Designing a minibinder against mitochondrial transcription factor A

The target is mitochondrial transcription factor A from Percomorphaceae fishes.

Target sequence: MAPFSVMTASVSLLAKSLSVLSCTSSLARCTSVLPAAYVIPVKCLTSQATGPPKRPLNGYMRYVQQQKPVITRQNPEIKSVDIIREIAQQWRMMSPEQKQPFEEASLRARVQFKLDLQNYQAQLTPAQVQQQALDKKHRMAKRKAIRKKRELTNLGKPKRPRSPFNIFMSEHFEDARGTTTQAKMKSLLEDWRNLFSHQKQVYTQLAEDDKIRYKNEMKSWEDHMVEIGREDVIRERTLSKKKTATESQATKKETKKSTAHSKTTRKATKSSPSKTIRTAKKT

Starting binder sequence: DWEDIMELMAMAMAAARGSDEFMELLDEFMEAYEGGESDDELADIIQDIIDFLEDFISDDDYDILKSFAGNPANVDMLAQFLYLFSYDIRR

Structure prediction before any mutation:
């Protein structure tokens, strides 16, 4: 039909050949006899320092990495925890002579890692150094936030109010269909969608009640945090309200003292201006 | 005995794998580990991970993990285990 049909087929075969070569290039790296048009650049394979060098595995971890696929092949249904148990038992039973190849490989890799890290750091541009610093700053901020959240949990900070769906889910999770948490949640979301409006209304009311629970618990918790000296962990708005209330109470006391006109009126105890006002004393 | 510690850590992580907060901590660790961060920084992240795992293990087991991870000599081993086992948890 078209005389170019054969030419198109020829180009297709070349593209197919390149495709197959690309798919297998990781296994056929040393084939240097390929035609010049698609010679794999050996230099790109040898200059692999595009990111920081990987930390070398120690001897035990080298054994773990070697044995995981073996144990998985022997028992495909085995859980990851049980794989770790089996490997740990194997390593305990090994003689020092059997462990020595793994320890020697670890030592050699550690020496090479030190050199590779020095070379990697020496070749970084100022822009790359700045980007690494920004990335580190961002990671540190994220970790600080996670640590803060855990501290608040340990101090007993009340859990946030639950939504109507979260209440429904918590009540029905045990009986939900599915073997995984993800499957159970999917099943419960479907059940929630199929609830009648009056059934959802029950959970909406429970959620409103839970908001009241949260409000009351937060007030109690924040009052407790003030009592133990942890005002640094309470909400800023609550702290401002407590300061205002404290100032009002102090003002009332001051007014009472003035009215009483007793020995405490001279307490004008205003700190002196920036000077040390130590021992103005008196009684 | 650190083989027992690795088993305990694996059990705790497997129990916690359904938590978004735990997976977020693991992502932070993986990013720091692959980024070549120091043992001091990795130790801090490992301590945060163990603090999270407290809810998934006994108090005795938590104390064992915290004590073990508090020794700077153990940080490299823990980091390597976390890196390898975190990959398995994600699958």
């Amino acid at each position: 039909m078209a005389p170019f049909s054969v030419m198109t087929a020829s180009v297709s075969l070349l593209a197919k050949s390149l495709s197959v070569l690309s798919c297998t290039s990781s296994l056929a790296r040393c084939t240097s006899v390929l035609p010049a048009a698609y010679v794999i650049p050996v230099k790109c394979l040898t200059s692999q320092a595009t990111g920081p060098p990987k930390r070398p595995l120690n001897g035990y971890m080298r054994y773990v990495q070697q044995q995981k696929p073996v144990i998985t092949r022997q028992n495909p249904e085995i859980k990851s925890v049980d794989i770790i148990r089996e490997i740990a038992q194997q390593w305990r039973m090994m003689s020092p002579e059997q462990k020595q190849p793994f320890e020697e490989a670890s030592l050699r890799a550690r020496v090479q890692f030190k050199l590779d890290l020095q070379n990697y750091q020496a070749q970084l541009t100022p822009a790359q150094v700045q980007q690494q610093a920004l990335d580190k700053k961002h990671r540190m901020a994220k970790r600080k936030a996670i640590r803060k959240k855990r501290e608040l949990t340990n101090l007993g900070k009340p859990k946030r109010p639950r939504s109507p769906f979260n209440i429904f889910m918590s009540e029905h999770f045990e009986d939900a269909r599915g073997t995984t948490t993800q499957a159970k949640m999917k099943s419960l979301l479907e059940d929630w969608r199929n609830l009648f409006s009056h059934q959802k209304q029950v959970y909406t009311q429970l959620a409103e009640d839970d908001k009241i629970r949260y409000k009351n618990e937060m007030k109690s918790w924040e009052d407790h945090m003030v009592e133990i000296g942890r005002e640094d962990v309470i909400r800023e708005r609550t702290l401002s309200k407590k300061k205002t209330a404290t100032e009002s109470q102090a003002t009332k006391k001051e007014t009472k003292k003035s009215t009483a006109h007793s020995k405490t009126t001279r307490k004008a105890t205003k700190s002196s201006p920036s000077k040390t006002i130590r021992t103005a004393k008196k009684t | 005995d650190w083989e027992d510690i690795m088993e305990l850590m694996a059990m705790a992580m497997a129990a916690a794998r359904g938590s978004d907060e735990f997976m977020e901590l693991l992502d932070e660790f993986m990013e720091a580990y692959e980024g070549g961060e120091s043992d001091d920084e990795l130790a801090d992240i490992i301590q945060d991970i163990i603090d999270f795992l407290e809810d998934f293990i006994s108090d005795d087991d938590y104390d064992i993990l915290k004590s073990f991870a508090g020794n700077p000599a153990n940080v490299d081993m823990l980091a390597q285990f976390l890196y390898l086992f975190s990959y398995d948890i994600r699958r």

All structures and binding effects described here are predicted by computation, and none has been measured.

Step 1. The starting binder, the first parent sequence, receives M6→Y in helix 1 and D44→W and D48→Y in helix 3. M6 grazes target M61 and I84, D44 grazes target R143 and R147, and D48 forms a salt bridge with R147. Predicted binding is greatly reduced, and the parent is kept. The variant has no reliable docked position, so its contacts cannot be read. Replacing acids with bulky aromatic rings beside arginines may be costly, but no single swap can be blamed.

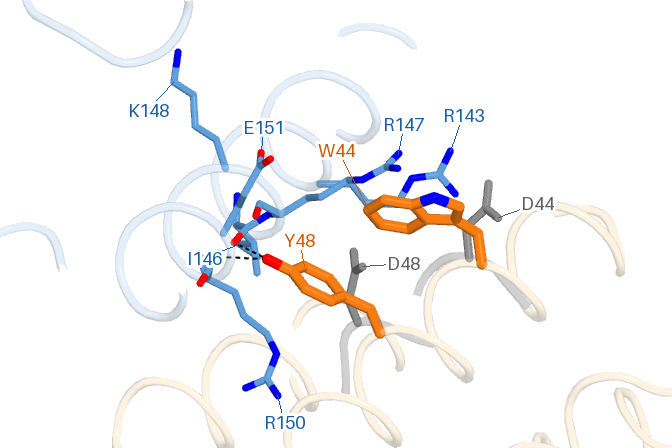
Binder swaps D48→Y and D44→W near target R143, R147 and R150, with old side chains gray, new ones orange and target residues blue. Throughout, dashed lines are the polar contacts of just the one model drawn; the text follows the consensus of the predictions, so the two can differ.

Step 2. E28→K in helix 2 is paired with F52→Y in helix 3. E28 makes a salt bridge with target R143, and F52 rests against target R150. The variant is expected to be a weaker binder and is set aside. K28 only brushes target K142 and Y52 has no lasting contact, although binder D44 gains a salt bridge with R147. A lysine probably suits this positively charged target helix poorly, but the lost packing at position 52 could also contribute.

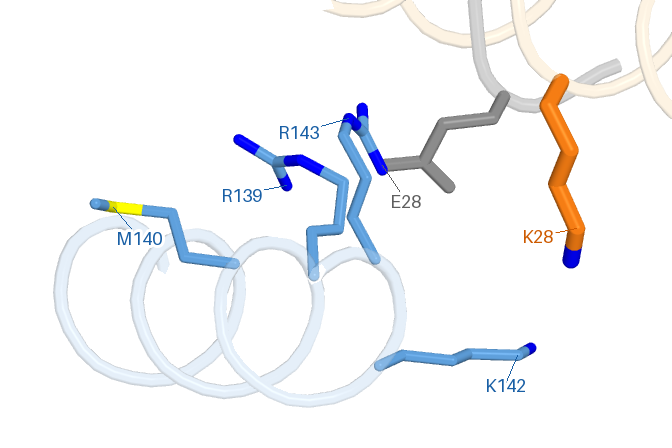
Binder swap E28→K beside target R139, K142 and R143.

Step 3. The swaps are L42→D and F52→L in helix 3 and Q80→F in helix 5. L42 lies against target R55 and F52 against R150. Q80 hydrogen-bonds to the backbone of target P56 and N58 and packs against L57, N58 and M61. The modelled interaction gets weaker, so the parent stands. No dependable binding geometry emerges. A phenylalanine side chain cannot make glutamine's hydrogen bonds, which is one possible cause among the three changes.

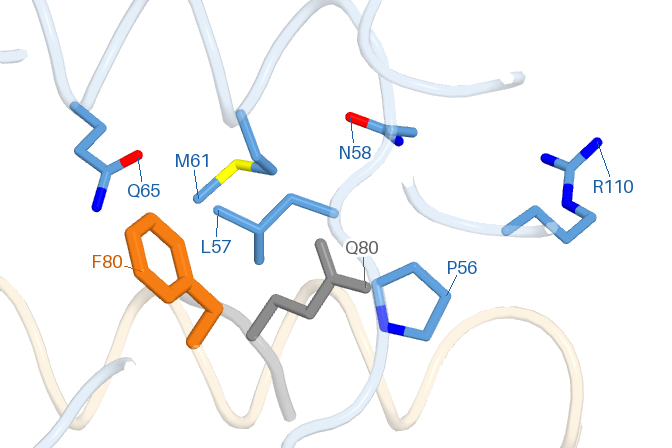
Binder swap Q80→F near target P56, L57, N58 and M61.

Step 4. I89→L alters a helix 5 residue that has no persistent contact with the target. The swap is predicted to be neutral and is not retained. L89 also stays clear of the target, while binder E3 gains contact with target W91 and Q80 stops packing against N58. Exchanging similar hydrophobic side chains outside the interface probably gives the target little to distinguish.

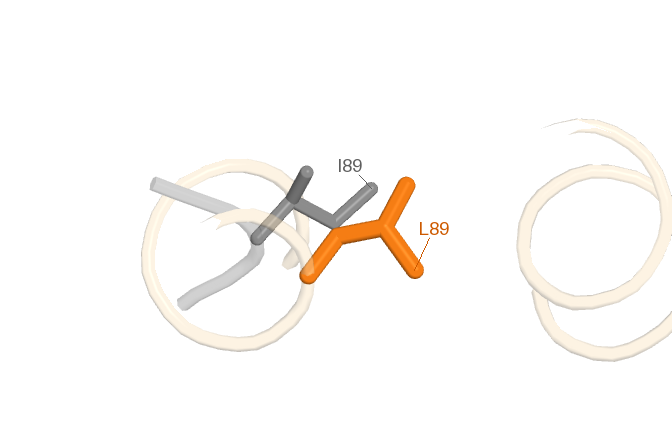
Binder swap I89→L, with no target residue near enough to be drawn.

Step 5. M11→A in helix 1, A32→S in helix 2 and F52→A in helix 3 are made together. M11 packs against target V81, A32 has no stable contact, and F52 leans on R150. Predicted binding is improved, and this variant becomes the parent sequence. A11, S32 and A52 only graze V81, R139 and R150, respectively. Binder A10 now packs against target I84, and E28 moves its salt bridge from R143 to K142. Trimming large side chains may let the helices settle more closely, though the contribution of each swap is unknown.

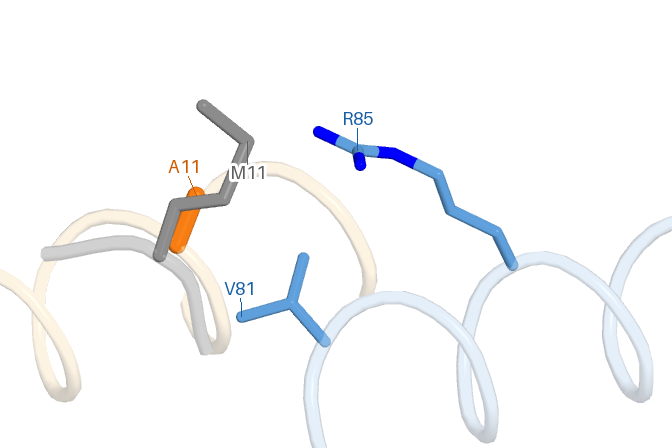
Binder swap M11→A near target V81 and R85.

Step 6. D4→E lengthens a helix 1 acid that forms a salt bridge with target R92. Predicted binding is essentially unchanged, and D4 stays. E4 makes no consistent contact, and the neighboring binder residue E3 no longer packs against R92. This salt bridge therefore seems to contribute little, as is common for ion pairs exposed to water.

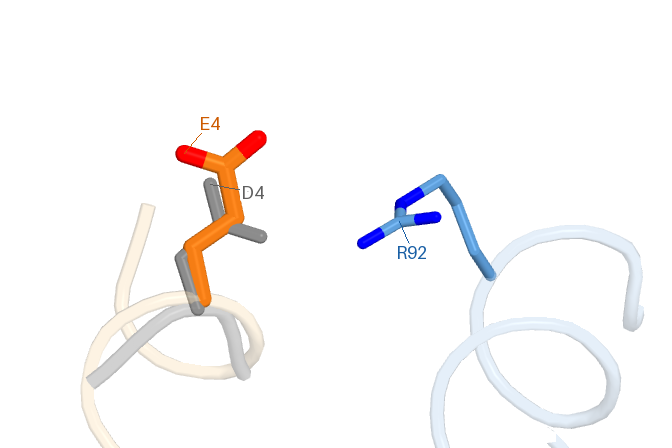
Binder swap D4→E beside target R92.

Step 7. A52→D places an acid in helix 3 where alanine makes only glancing contact with target R150. The swap is predicted to be deleterious and is dropped. D52 does form a salt bridge with R150, so the contacts do not explain the result. Aspartate is less favorable in helices than alanine and is costly to strip of water, and either effect might outweigh the new ion pair.

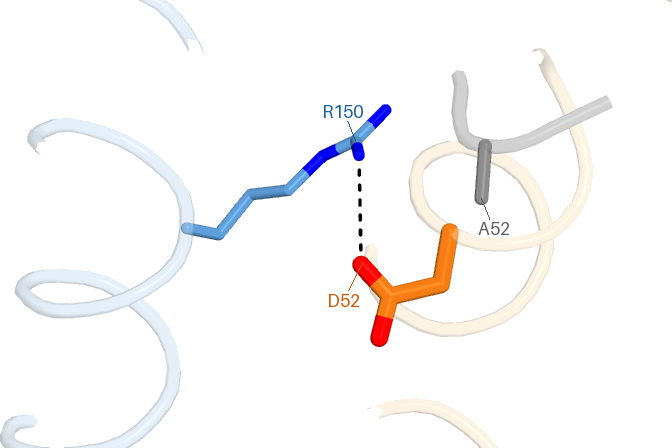
Binder swap A52→D beside target R150.

Step 8. E21→D in helix 2 accompanies Q80→L in helix 5. E21 packs against target R150 and forms a salt bridge with it, while Q80 hydrogen-bonds to the P56 and N58 backbone and touches L57, N58 and M61. The modelled interaction weakens, and neither swap is kept. The shorter D21 pairs with target K149 instead, L80 retains only the L57 contact, and binder E3 loses its packing against R92. Leucine cannot satisfy the polar backbone groups of the target loop, a plausible cause that cannot be separated from the change at position 21.

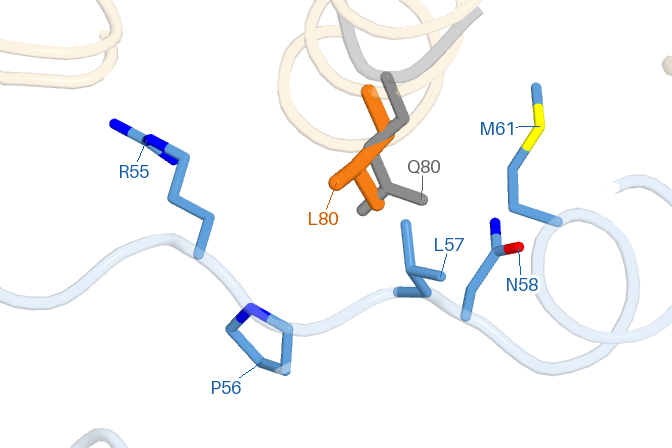
Binder swap Q80→L near target P56, L57, N58 and M61.

Step 9. I45→V and Q47→S shorten two side chains in helix 3. I45 sits against target R143, whereas Q47 has no regular partner on the target. The variant is expected to be a stronger binder and takes over as the parent sequence. V45 preserves the R143 contact, S47 remains unengaged, and the distant binder residue D1 gains a salt bridge with target R92. A small adjustment in how the binder sits is possible, but the local contacts offer no clear explanation.

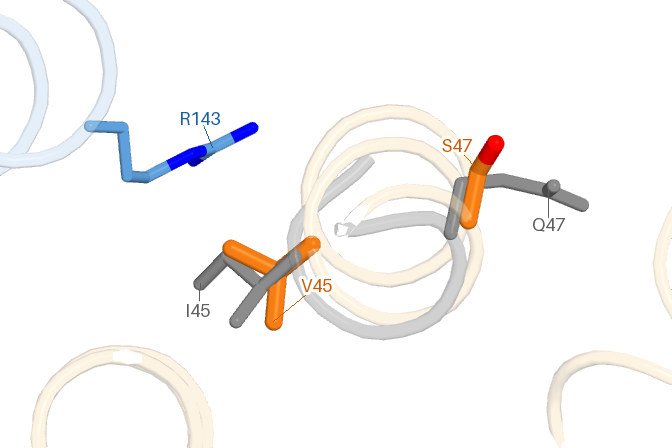
Binder swaps I45→V and Q47→S, shown with target R143.

Step 10. E31→R in helix 2 is combined with Q80→R in helix 5. In the parent, E31 forms a salt bridge with target K142, and Q80 keeps its backbone hydrogen bonds to P56 and N58 while packing against L57 and M61. Predicted binding is sharply reduced, and the variant is discarded. R31 puts a positive charge close to K142, R80 touches only L57, and the bridge from binder D1 to R92 disappears. Charge repulsion and lost hydrogen bonds probably both matter. Phenylalanine, leucine and arginine at position 80 each appear in variants predicted to bind less well, although always alongside other swaps.

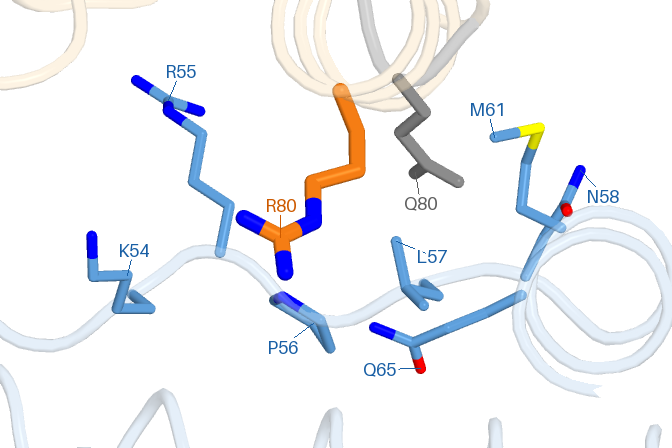
Binder swap Q80→R near target R55, P56, L57, N58 and M61.

Step 11. E3→L replaces a helix 1 glutamate that lies against target A88 and W91. The swap is predicted to be beneficial and is carried into the parent sequence. L3 keeps those contacts and also reaches target Y60 and R92. Elsewhere, binder M6, E28 and D88 lose packing against M61, K142 and S80, respectively. The gain can be assigned to this lone swap, probably because the aromatic rings, the alanine and the aliphatic stem of R92 form a patch that suits a nonpolar side chain better than a charged one.

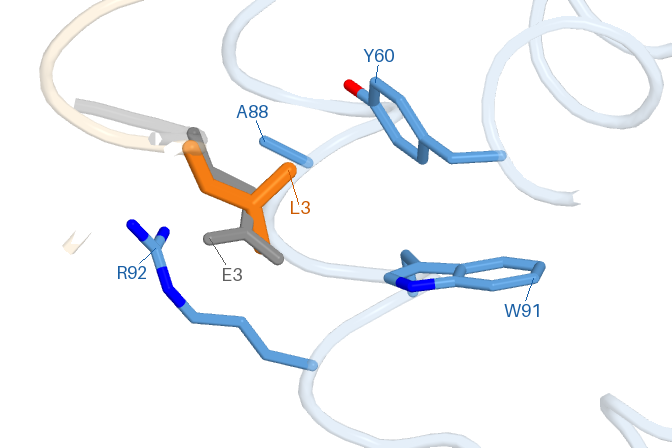
Binder swap E3→L among target Y60, A88, W91 and R92.

Step 12. L3→Q in helix 1 is joined by F81→I in helix 5. L3 contacts target Y60, A88, W91 and R92, and F81 packs against M61 and I84. The modelled interaction gets much weaker, and the parent remains. Q3 touches the same residues as leucine, but I81 merely skims M61. Binder M6 gains contact with target Y60, M61 and V64, while L84 loses a backbone hydrogen bond with K68. A polar amide on a nonpolar patch and a gap left by the phenyl ring are both plausible costs.

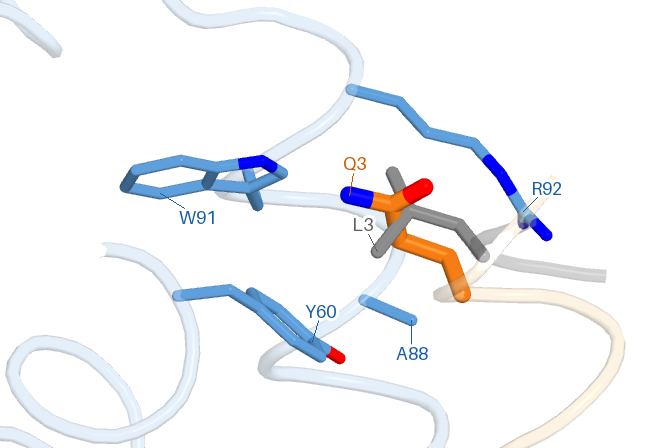
Binder swap L3→Q among target Y60, A88, W91 and R92.

Step 13. D44→E extends a helix 3 residue that has a backbone hydrogen bond with target R143. The effect on predicted binding is negligible, so D44 is retained. E44 lightly touches target M140. R143 loses its salt bridge with binder D48 but gains one with E37 and a hydrogen bond with S32, while binder E28 shifts its packing from R139 to K142. These exchanges among flexible side chains appear to cancel out.

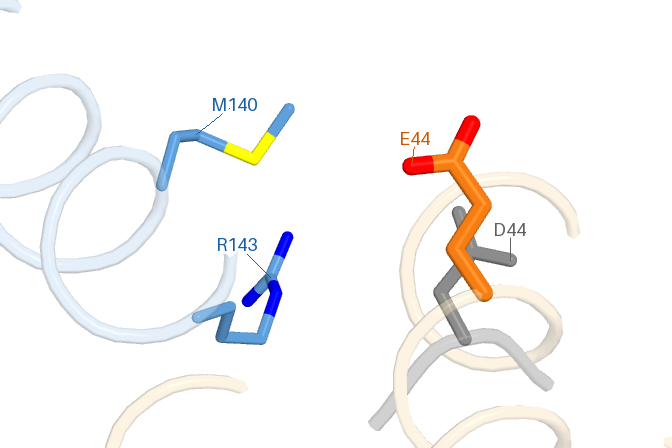
Binder swap D44→E near target M140 and R143.

Step 14. The swaps are W2→L in helix 1, S32→D in helix 2 and D39→Y in helix 3. W2 rests on target Y60, S32 brushes R139, and D39 forms a salt bridge with R55. The variant is expected to be a weaker binder and is not adopted. D32 gains salt bridges with R139 and R143, but L2 loses contact with the target and Y39 only grazes R55 and P56. Binder D76 also loses its bridge to R55, and Q80 its hydrogen bond to P56. New contacts from binder Y33, D51 and M77 apparently do not offset the losses at Y60 and along the target loop.

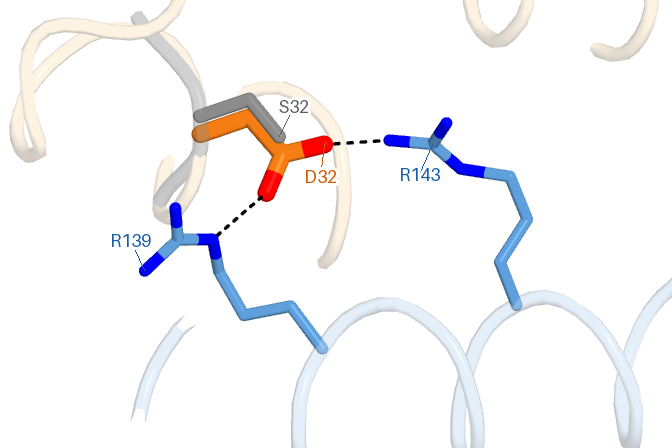
Binder swap S32→D beside target R139 and R143.

Step 15. Y33→Q in helix 2 is made with D44→W in helix 3. Y33 lies against target R55, and D44 has its backbone hydrogen bond with R143. Predicted binding is reduced, leaving the parent in place. Q33 finds no lasting partner, while W44 packs against target M140 and R147. Binder A10, E24 and E28 gain contacts, but the salt bridges from E7 to R85 and from E37 to R139 are lost. The tryptophan may disturb the surrounding charge pairs, or the loss of tyrosine against R55 may dominate.

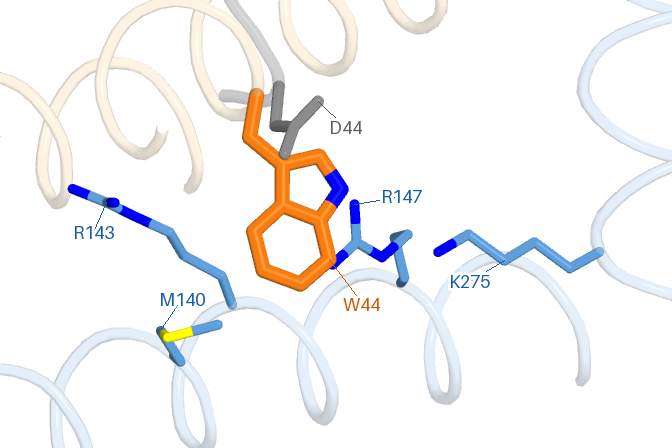
Binder swap D44→W near target M140, R143 and R147.

The best design is the parent sequence established in step 11, carrying E3→L, M11→A, A32→S, I45→V, Q47→S and F52→A. Its predicted binding is greatly improved over the start, and its interface is modelled with confidence.

Final binder sequence: DWLDIMELMAAAMAAARGSDEFMELLDEFMESYEGGESDDELADVISDIIDALEDFISDDDYDILKSFAGNPANVDMLAQFLYLFSYDIRR

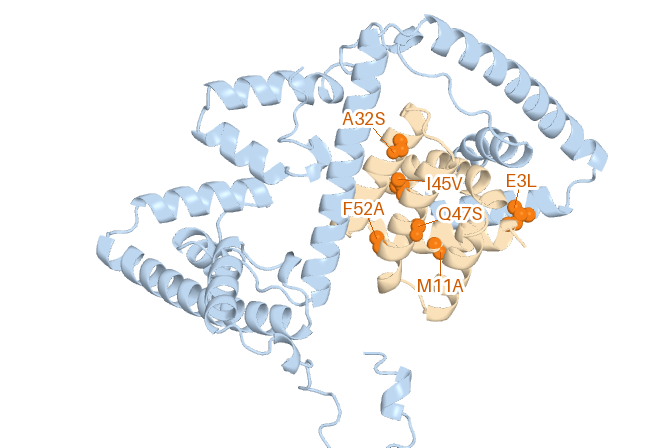
The final complex, with the target pale blue, the binder pale orange and side chains that differ from the start as orange spheres.

Against this target, the predictions favor nonpolar side chains on the surface formed by target Y60, M61, I84, A88 and W91. Leucine at binder position 3 has the most direct support, and W2, A10, F81, L84 and F85 supply the surrounding packing. At the target loop from R55 to N58, the favored arrangement has Q80 hydrogen-bonding to the backbone, Y33 lying against R55, and D39 and D76 pairing with its charge, although these positions are never changed alone.

Along the basic target helix from R139 to R150, the predictions favor retaining binder acids such as E21, E28, E31, E37 and D48, together with compact residues at positions 45 and 52. They disfavor variants that bring positive charges or added aromatic bulk to this helix, replace Q80, or make position 3 polar. An extra salt bridge is no guarantee of better predicted binding, as aspartate at position 52 shows.